# A minibinder for the helical face of a fructosidase inhibitor

A tyrosine stood out from the helical face of this target, offering a broad ring to lean against and a hydroxyl for hydrogen bonding. The protein was cell wall / vacuolar inhibitor of fructosidase 1 from Hibiscus trionum, and its partner was a 66-residue minibinder. All structures and binding effects described here came from computation rather than measurement.

Target sequence: MSLGQLPYESTCKQTPFYDLCVSMLGSDPRGSSATVSELGLIAARSVFATASGTLYQIATLLRSATDPNLKKALSGCVDSYNTITKTDIPAAIEALETNNPKKAVSSAADAANEAQRCEDGFGGKSPVSDNNKMVHDRAVILQSIASLLH

Starting binder sequence: RTLAEILGVDDSLVLETLQPLAKVPGGKLSSKKKQKRFKKKFEKFLKEEEVDLVEFFVDFMEEPDD

Modelled complex:
């Protein structure tokens, strides 16, 4: 039991995305011995990495877009993902490091909302729906982990 | 603190950043050599006070895969 159990499996059961959480935290070599706070840091870095890649994809679509409405919606996504990468995730990490879980929770929640805001800006399914879901769900996992720290 | 200091740029971050880029049409995961080059350049870039992630990624992805 204890020899074969990983610390993040119990934590992931308390998130709405168990399989994604296990995959995300297990991909980092530190996850096998991490505290809940350290699992939050791993999750935050994963949100940053995934959001950064999504931002590149958005920029690629912007360069080829000719429809003004599509360009406007994609530009809104750039604003959202700059907020995630430059504000929300750095604030969440600093909050976890300074033992401020309420700030980490609100910062993660904002990151999830920004990914959803990008998706909602298209008036239907966006050309980056898979990316938005990847970032949104990871931010919700971060939010869930941070909530465990009180 | 810089973004580089906040995040800690390690192999895990690099791989997770680059994996979605391989999913674009005609894309593939960068070589191990290009991934190492990404790590060095990304860490240096994130030490800057103001970062333009879009510009960084556009410039990097235009580099040849070794």
């Amino acid at each position: 039991m204890s020899l074969g159990q990983l610390p993040y499996e119990s934590t992931c059961k308390q998130t709405p995305f168990y399989d994604l959480c296990v995959s995300m935290l297990g991909s980092d070599p530190r996850g096998s011995s991490a505290t809940v706070s350290e699992l939050g840091l791993i999750a935050a870095r994963s949100v940053f990495a995934t959001a950064s890649g999504t931002l590149y994809q958005i920029a690629t679509l912007l360069r080829s877009a000719t429809d003004p409405n599509l360009k406007k919606a994609l530009s809104g996504c750039v604003d959202s993902y700059n907020t995630i990468t430059k504000t929300d995730i750095p604030a969440a990490i600093e909050a976890l490091e300074t033992n401020n879980p309420k700030k980490a929770v609100s910062s993660a929640a904002d990151a999830a909302n920004e990914a959803q805001r990008c998706e909602d800006g298209f008036g239907g399914k966006s050309p980056v729906s898979d990316n938005n879901k990847m970032v949104h769900d990871r931010a919700v996992i971060l939010q869930s982990i941070a909530s465990l720290l009180h | 603190r810089t973004l580089a200091e906040i995040l800690g740029v390690d192999d895990s971050l690099v791989l997770e950043t680059l994996q979605p880029l391989a999913k674009v049409p005609g894309g593939k995961l960068s070589s191990k050599k290009k991934q190492k080059r990404f790590k060095k350049k990304f860490e240096k870039f994130l030490k800057e006070e103001e970062v333009d992630l879009v510009e960084f990624f556009v410039d990097f992805m235009e580099e040849p895969d070794d």

The tyrosine was target Y56, and binder L21, F57, V58 and M61 gathered around it. Binder helices 2 and 4 covered much of the target stretch from R45 to A59, while helix 1 reached target F48, P90 and I93. Charged pairs joined binder R1 to target E97, and binder D10 to target R30 and R45.

Each mutant carried one edit to the binder and was compared with the best design so far, initially the starting sequence.

## The charged loops near the N-terminus

D10Q was predicted to reduce affinity. In the loop after helix 1, the aspartate had formed salt bridges with target R30 and R45, whereas glutamine kept only a hydrogen bond to R30. Binder V54 and V58 also lost contact with target A59 and Y56, respectively. An amide can accept a hydrogen bond from arginine but cannot balance its charge, which probably accounted for the loss.

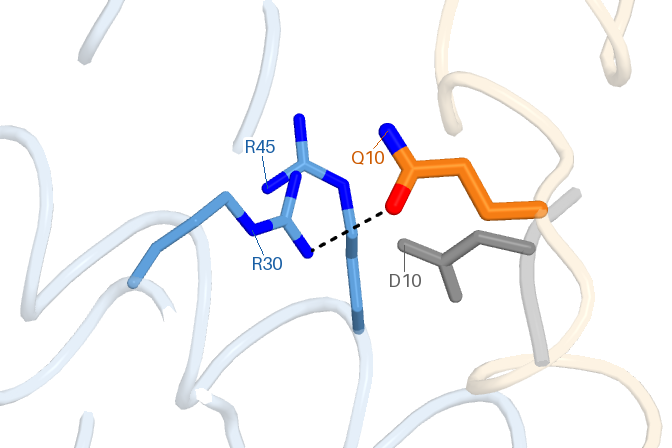
The D10Q edit beside target R30 and R45, with the old side chain in gray, the new one in orange and target residues in blue. The close-ups each come from a single predicted structure, whose polar contacts are dashed; the description keeps to bonds found in a majority of the models.

Under R1L, the modelled interface became weaker. The salt bridge from the binder's N-terminal arginine to target E97 gave way to a glancing contact. Binder I6 left target P90, and fresh contacts from binder L3, L7 and P20 did not compensate. Leucine presumably had little to offer a carboxylate.

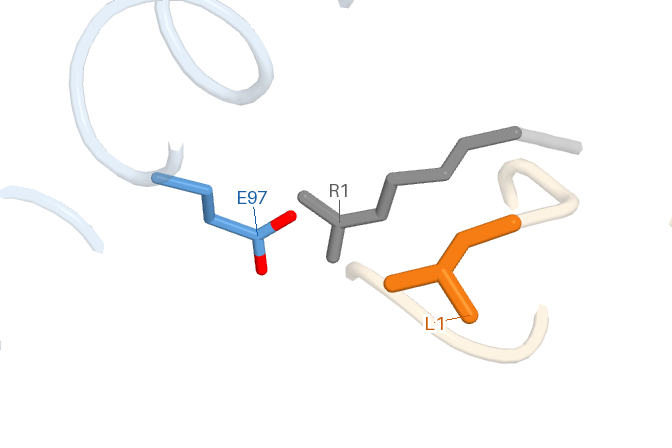
R1L near target E97, with the old binder laid onto the new pose.

In complex with the target, the R1Y mutant was predicted to bind less favorably than the best design so far. Tyrosine gave up the salt bridge to target E97 and found no lasting partner. With both an aliphatic and an aromatic replacement falling short, the positive charge seemed to be what mattered. The starting design remained the best.

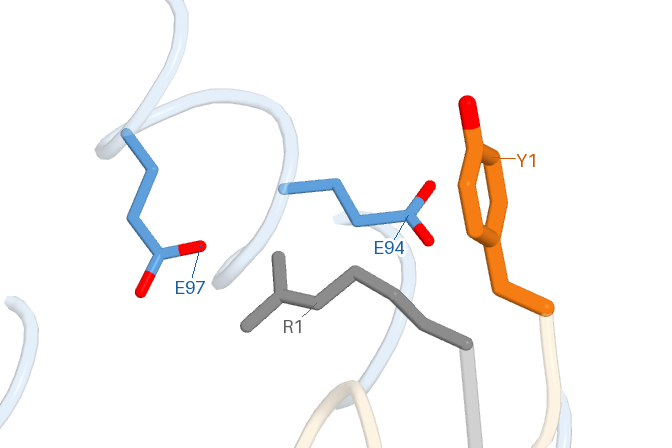
R1Y shown with target E94 and E97.

## The loop leading into helix 4

Incorporating V51Q lowered predicted affinity. Binder V51 had rested against target K86 and made a backbone hydrogen bond to it, and glutamine maintained neither interaction. Binder L3 and P20 gained contacts, but D10 lost target R30, L53 lost T85 and V58 lost Y56. Such scattered changes suggested that this loop influenced how the whole binder sat.

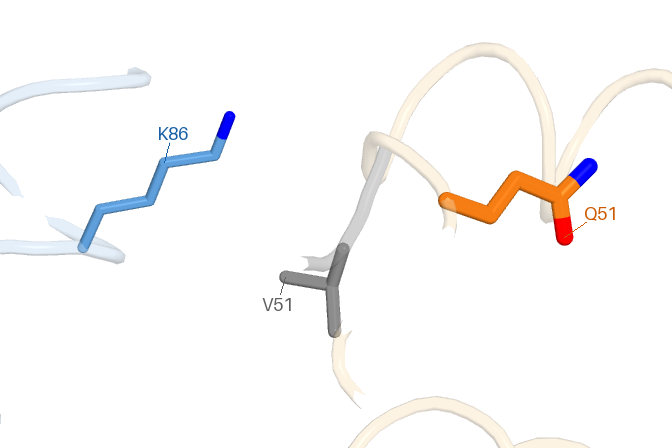
V51Q shown with target K86.

The computed effect of V51P was strongly unfavorable. The mutant could not be placed reliably on the target, so there were no new contacts to compare with valine's hold on target K86. Proline restricts the backbone and may have disturbed the loop in this particular sequence, though that remained a guess.

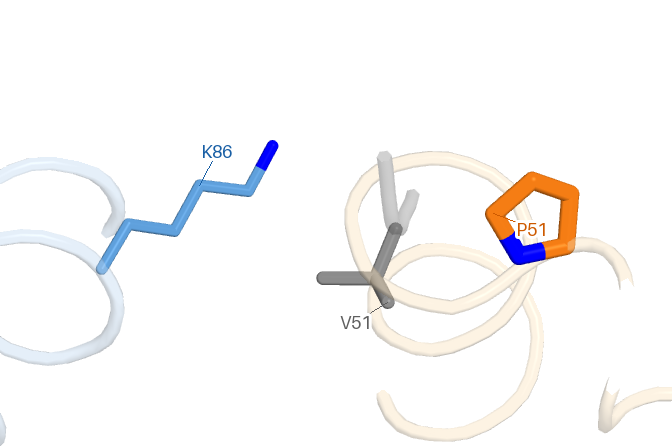
V51P near target K86, with the mutant laid onto the earlier design's pose.

## Helices along the target face

For E16Y, predicted binding was lower. On binder helix 2, the glutamate had hydrogen-bonded to target S46 and lain against S46 and A49. Tyrosine reached instead to the backbone of target D28, in a loop. The new hydrogen bond apparently did not repay the loss of a close fit against the small helical residues.

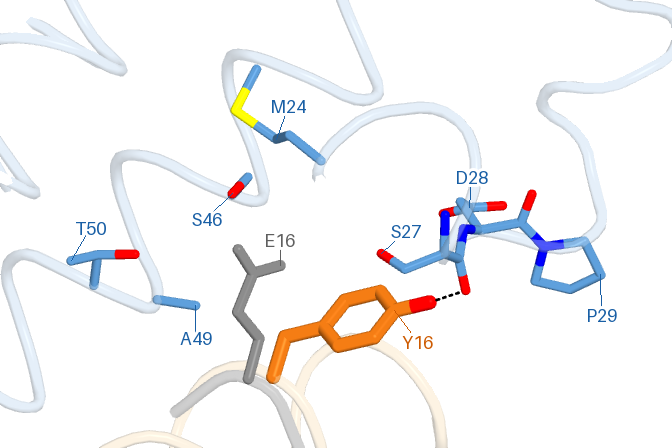
E16Y among target residues including D28, S46 and A49.

F57L was affinity-neutral in the prediction. Leucine on binder helix 4 touched target S52 and Y56, just as phenylalanine had. The backbone hydrogen bond from binder V51 disappeared, while binder P20 met target G53 and binder L53 met target S52. An aromatic ring therefore seemed dispensable when another sizeable hydrophobic group took its place. With no gain, F57 stayed.

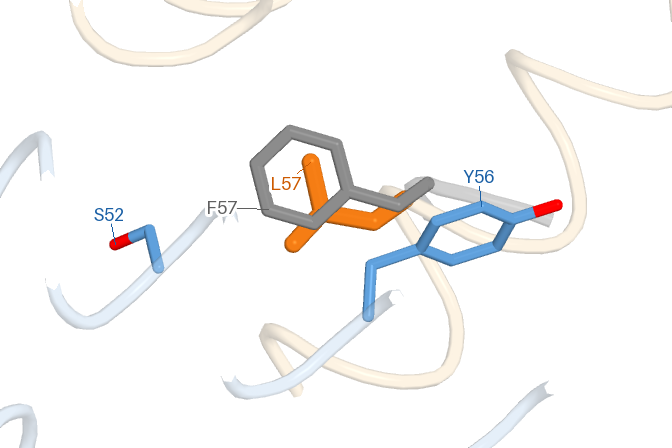
F57L beside target S52 and Y56.

Under I6Y, the modelled interface became neither stronger nor weaker. Tyrosine on binder helix 1 covered the same target P90 and I93 as isoleucine. Around target F48, binder L3 and L46 gained contact as F42 lost it, and binder L3 and V58 let go of target P90 and Y56. The patch appeared to accept a larger side chain without rewarding it, and the edit was not kept.

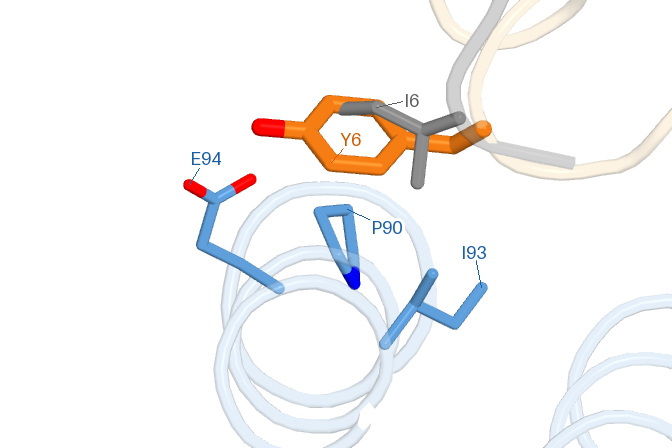
I6Y shown with target P90, I93 and E94.

The L53F mutant was predicted to bind more favorably than the best design so far. Leucine at the start of binder helix 4 had touched target L55 and T85. Phenylalanine retained those partners and extended to F48 and K86, probably filling the space between the target's helices more completely.

The neighbors adjusted as well. Binder L3 and L46 replaced F42 against target F48, binder T17 met target S52, and binder V54 withdrew from target L55 and A59. L53F was carried forward.

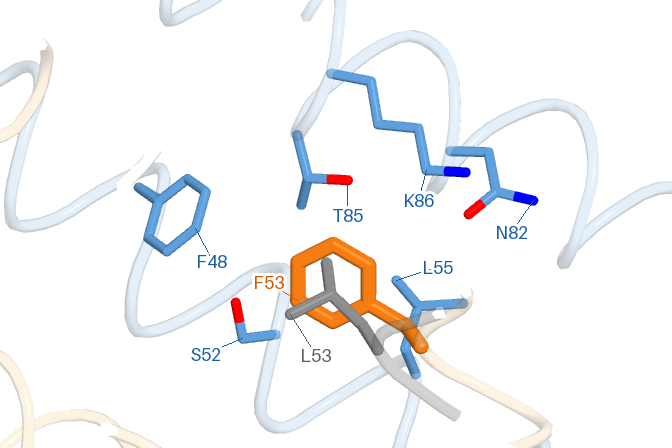
L53F among target F48, S52, L55, N82, T85 and K86.

## Helix 4 and its approach

Incorporating V51P, now alongside F53, did not appreciably alter predicted affinity. Proline lost valine's side-chain contact with target K86 but preserved the backbone hydrogen bond, presumably through its carbonyl, since proline has no amide hydrogen. Binder E62 also formed a salt bridge with target R63.

The same edit had been predicted to be very damaging alongside L53. Perhaps the better-anchored phenylalanine made the loop less critical; in any case, the result depended on its background. V51 was retained.

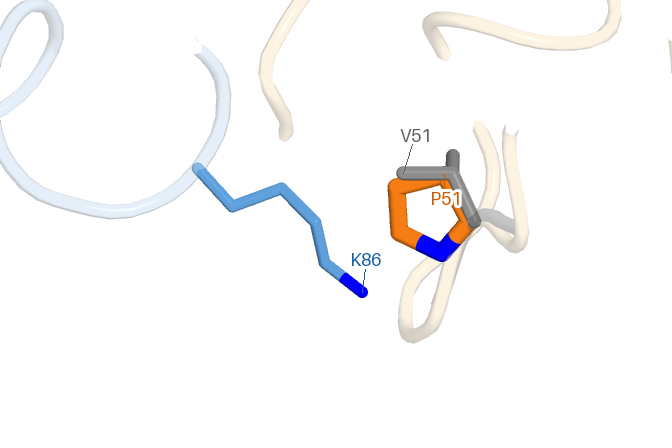
V51P beside target K86 in the design carrying F53.

The computed effect of D52Y was strongly unfavorable. The aspartate, in the loop just before binder helix 4, had only brushed target K86. Tyrosine settled against target L55 and A59, while binder L3 lost target F48 and binder L13 lost target R45. These contacts did not readily explain so large a drop. Aspartate often caps the start of a helix, so its value may have lain within the binder.

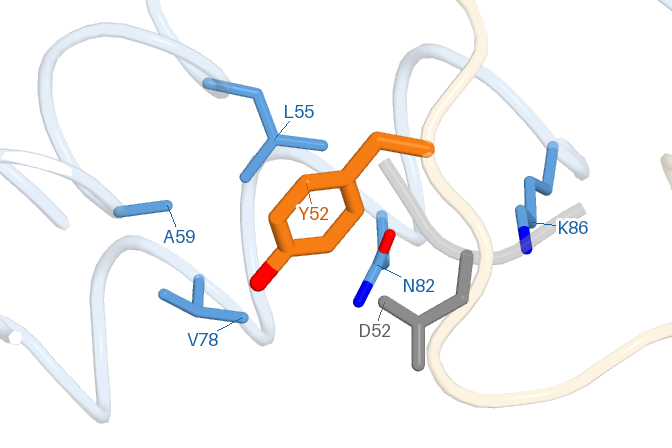
D52Y shown with target L55, A59, V78, N82 and K86.

For E62R, predicted binding was much lower, and no dependable arrangement of the complex emerged. The glutamate on binder helix 4 had made only marginal contact with target R63. Reversing its charge would have brought like charges together, so repulsion was a plausible cause. Even a lightly engaged position could be sensitive to the charge opposite it.

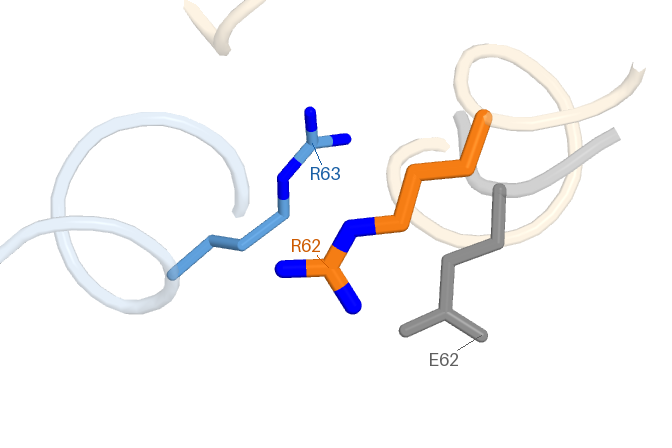
E62R near target R63, with the mutant laid onto the earlier design's pose.

F57E was predicted to reduce affinity sharply. In the best design so far, the ring lay against target S52, L55 and Y56; with glutamate, the binder's position became uncertain. Unlike the tolerated leucine, a carboxylate would be costly to remove from water in this largely nonpolar setting. The design with L53F alone remained the best.

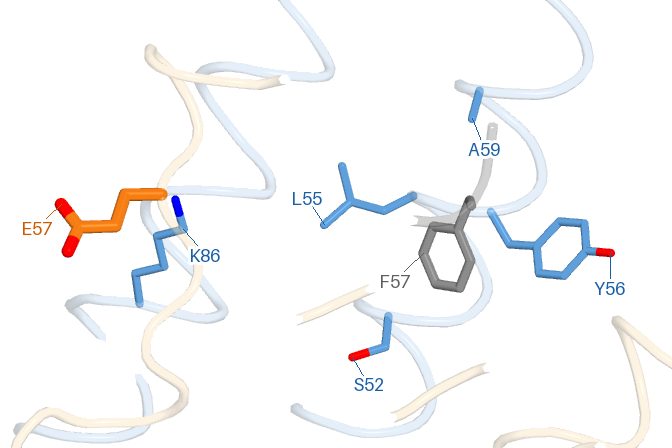
F57E with target S52, L55, Y56, A59 and K86, the mutant laid onto the earlier design's pose.

## The surroundings of target Y56

Under P25D, the modelled interface became stronger. Proline on binder helix 2 had no persistent contact with the target, whereas aspartate lay against target Y56 and hydrogen-bonded to it. Binder V24 joined in at Y56, and binder R1 and I6 both gained contact with target E94. Binder L3 lost target F48, and T17 lost A49 and S52.

A carboxylate is a good acceptor for a tyrosine hydroxyl, which likely helped, and removing a proline may also have relaxed the helix. P25D joined L53F in the best design so far.

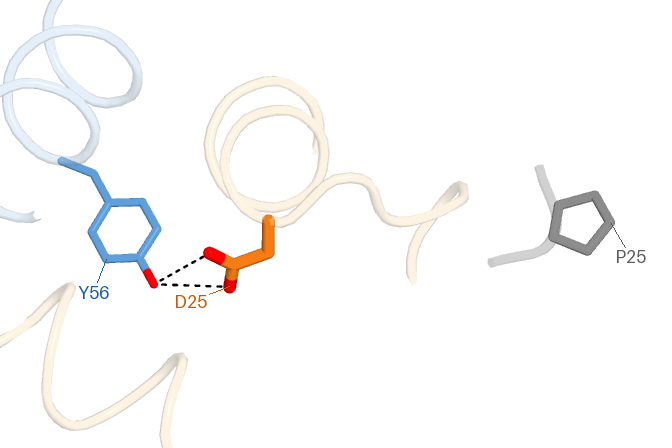
P25D beside target Y56, with the old binder laid onto the new pose.

In complex with the target, the P20Q mutant was predicted to bind more favorably than the best design so far. This proline, also on binder helix 2, had merely grazed target A49 and G53. Glutamine stretched across A49 and T50, and binder T17 regained its contact with A49. The longer side chain probably covered this shallow surface better, while the restored backbone amide hydrogen may have steadied the helix. P20Q was carried forward too.

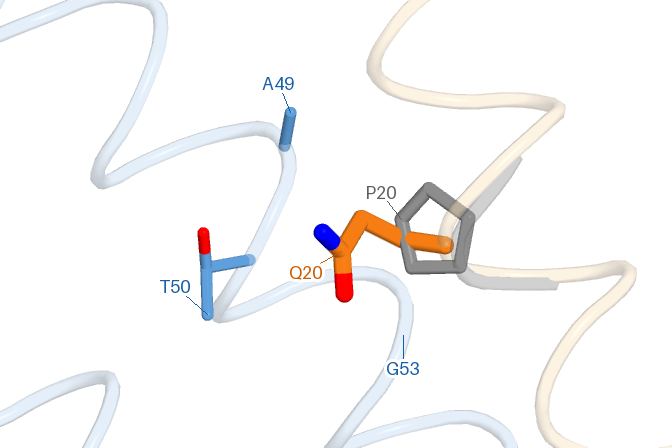
P20Q beside target A49, T50 and G53.

Incorporating F57K greatly reduced predicted affinity. Phenylalanine had still been resting against target S52 and Y56, and the lysine mutant yielded no trustworthy binding geometry. Both signs of charge had now fared badly at this position, while leucine had been tolerated. The simplest inference was that the site needed a hydrophobic side chain.

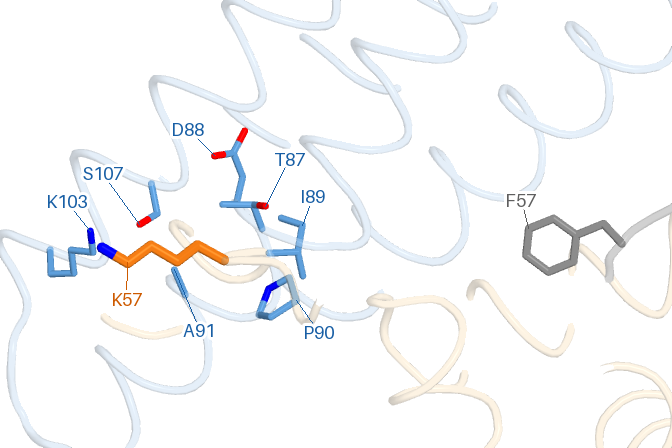
F57K shown with target residues including D88, I89, P90 and K103, the mutant laid onto the earlier design's pose.

The computed effect of V58A was neutral. Valine on binder helix 4 had leaned on target Y56, while alanine only skimmed Y56 and R63, and binder T17 lost target A49. With other binder residues surrounding the tyrosine, this contact seemed to contribute much less than its neighbor F57. The edit was not adopted.

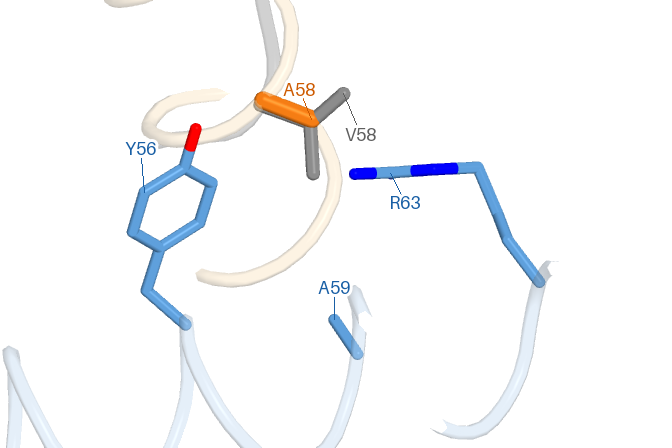
V58A shown with target Y56, A59 and R63.

## The polar edges of helices 4 and 2

For E62D, predicted binding held steady. Binder E62 now formed a salt bridge with target R63, and the shorter aspartate preserved it, although binder V54 lost target A59. Read alongside E62R, this suggested that charge mattered more here than length. Glutamate stayed.

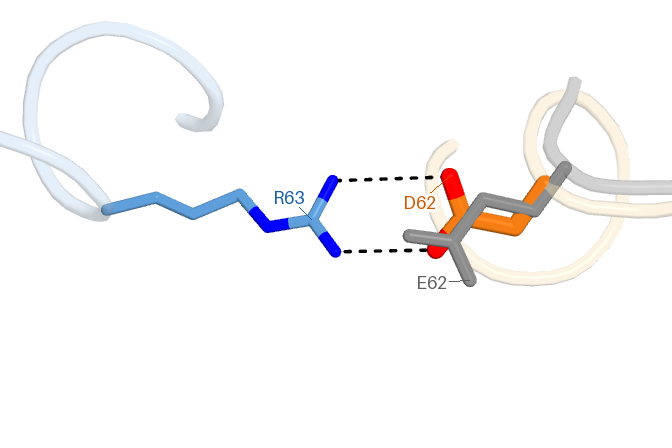
E62D beside target R63.

Q19E was affinity-neutral in the prediction. Neither glutamine nor glutamate at this position on binder helix 2 made a lasting contact with the target. The added charge presumably remained in solvent, and the edit was not kept.

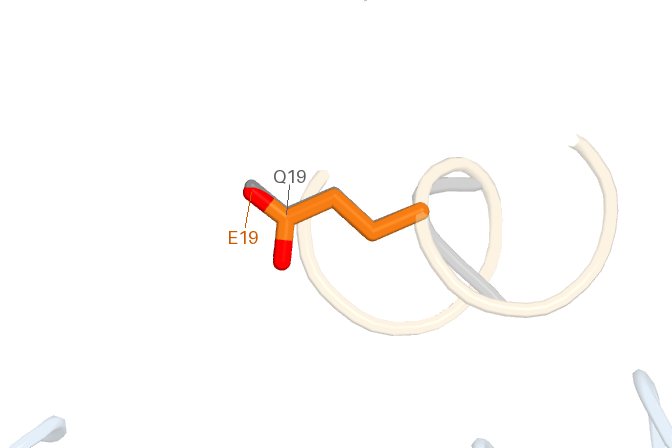
Q19E, with no target residue close enough to be drawn.

## The assembled interface

The best design overall combined L53F, P25D and P20Q. It was predicted to bind far better than the starting design, and its interface was modelled with confidence.

Final binder sequence: RTLAEILGVDDSLVLETLQQLAKVDGGKLSSKKKQKRFKKKFEKFLKEEEVDFVEFFVDFMEEPDD

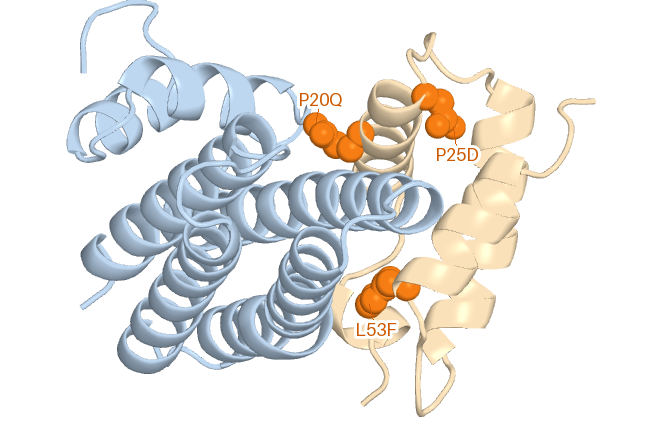
The whole final complex, with the target in pale blue, the binder in pale orange and side chains that differ from the start as orange spheres.

The predictions favored a hydrophobic center on binder helix 4. Phenylalanine at position 53 spanned target F48, L55, T85 and K86, and position 57 needed a nonpolar group, phenylalanine or leucine, against target S52 and Y56. On helix 2, they favored aspartate at 25 to hydrogen-bond with target Y56, glutamine at 20 over target A49 and T50, and glutamate at 16 beside target S46.

Around that center, they favored complementary charges: binder R1 facing target E94 and E97, binder D10 facing target R30, and either acidic residue at 62 facing target R63. In the loop before helix 4, V51 against target K86 and the adjacent D52 were the safer choices. Binder positions 6, 19 and 58 tolerated the replacements tried.

The predictions argued against a charge at binder position 57, arginine at 62, loss of charge at 1 or 10, tyrosine at 16 or 52, and glutamine at 51, where proline was tolerated only alongside F53.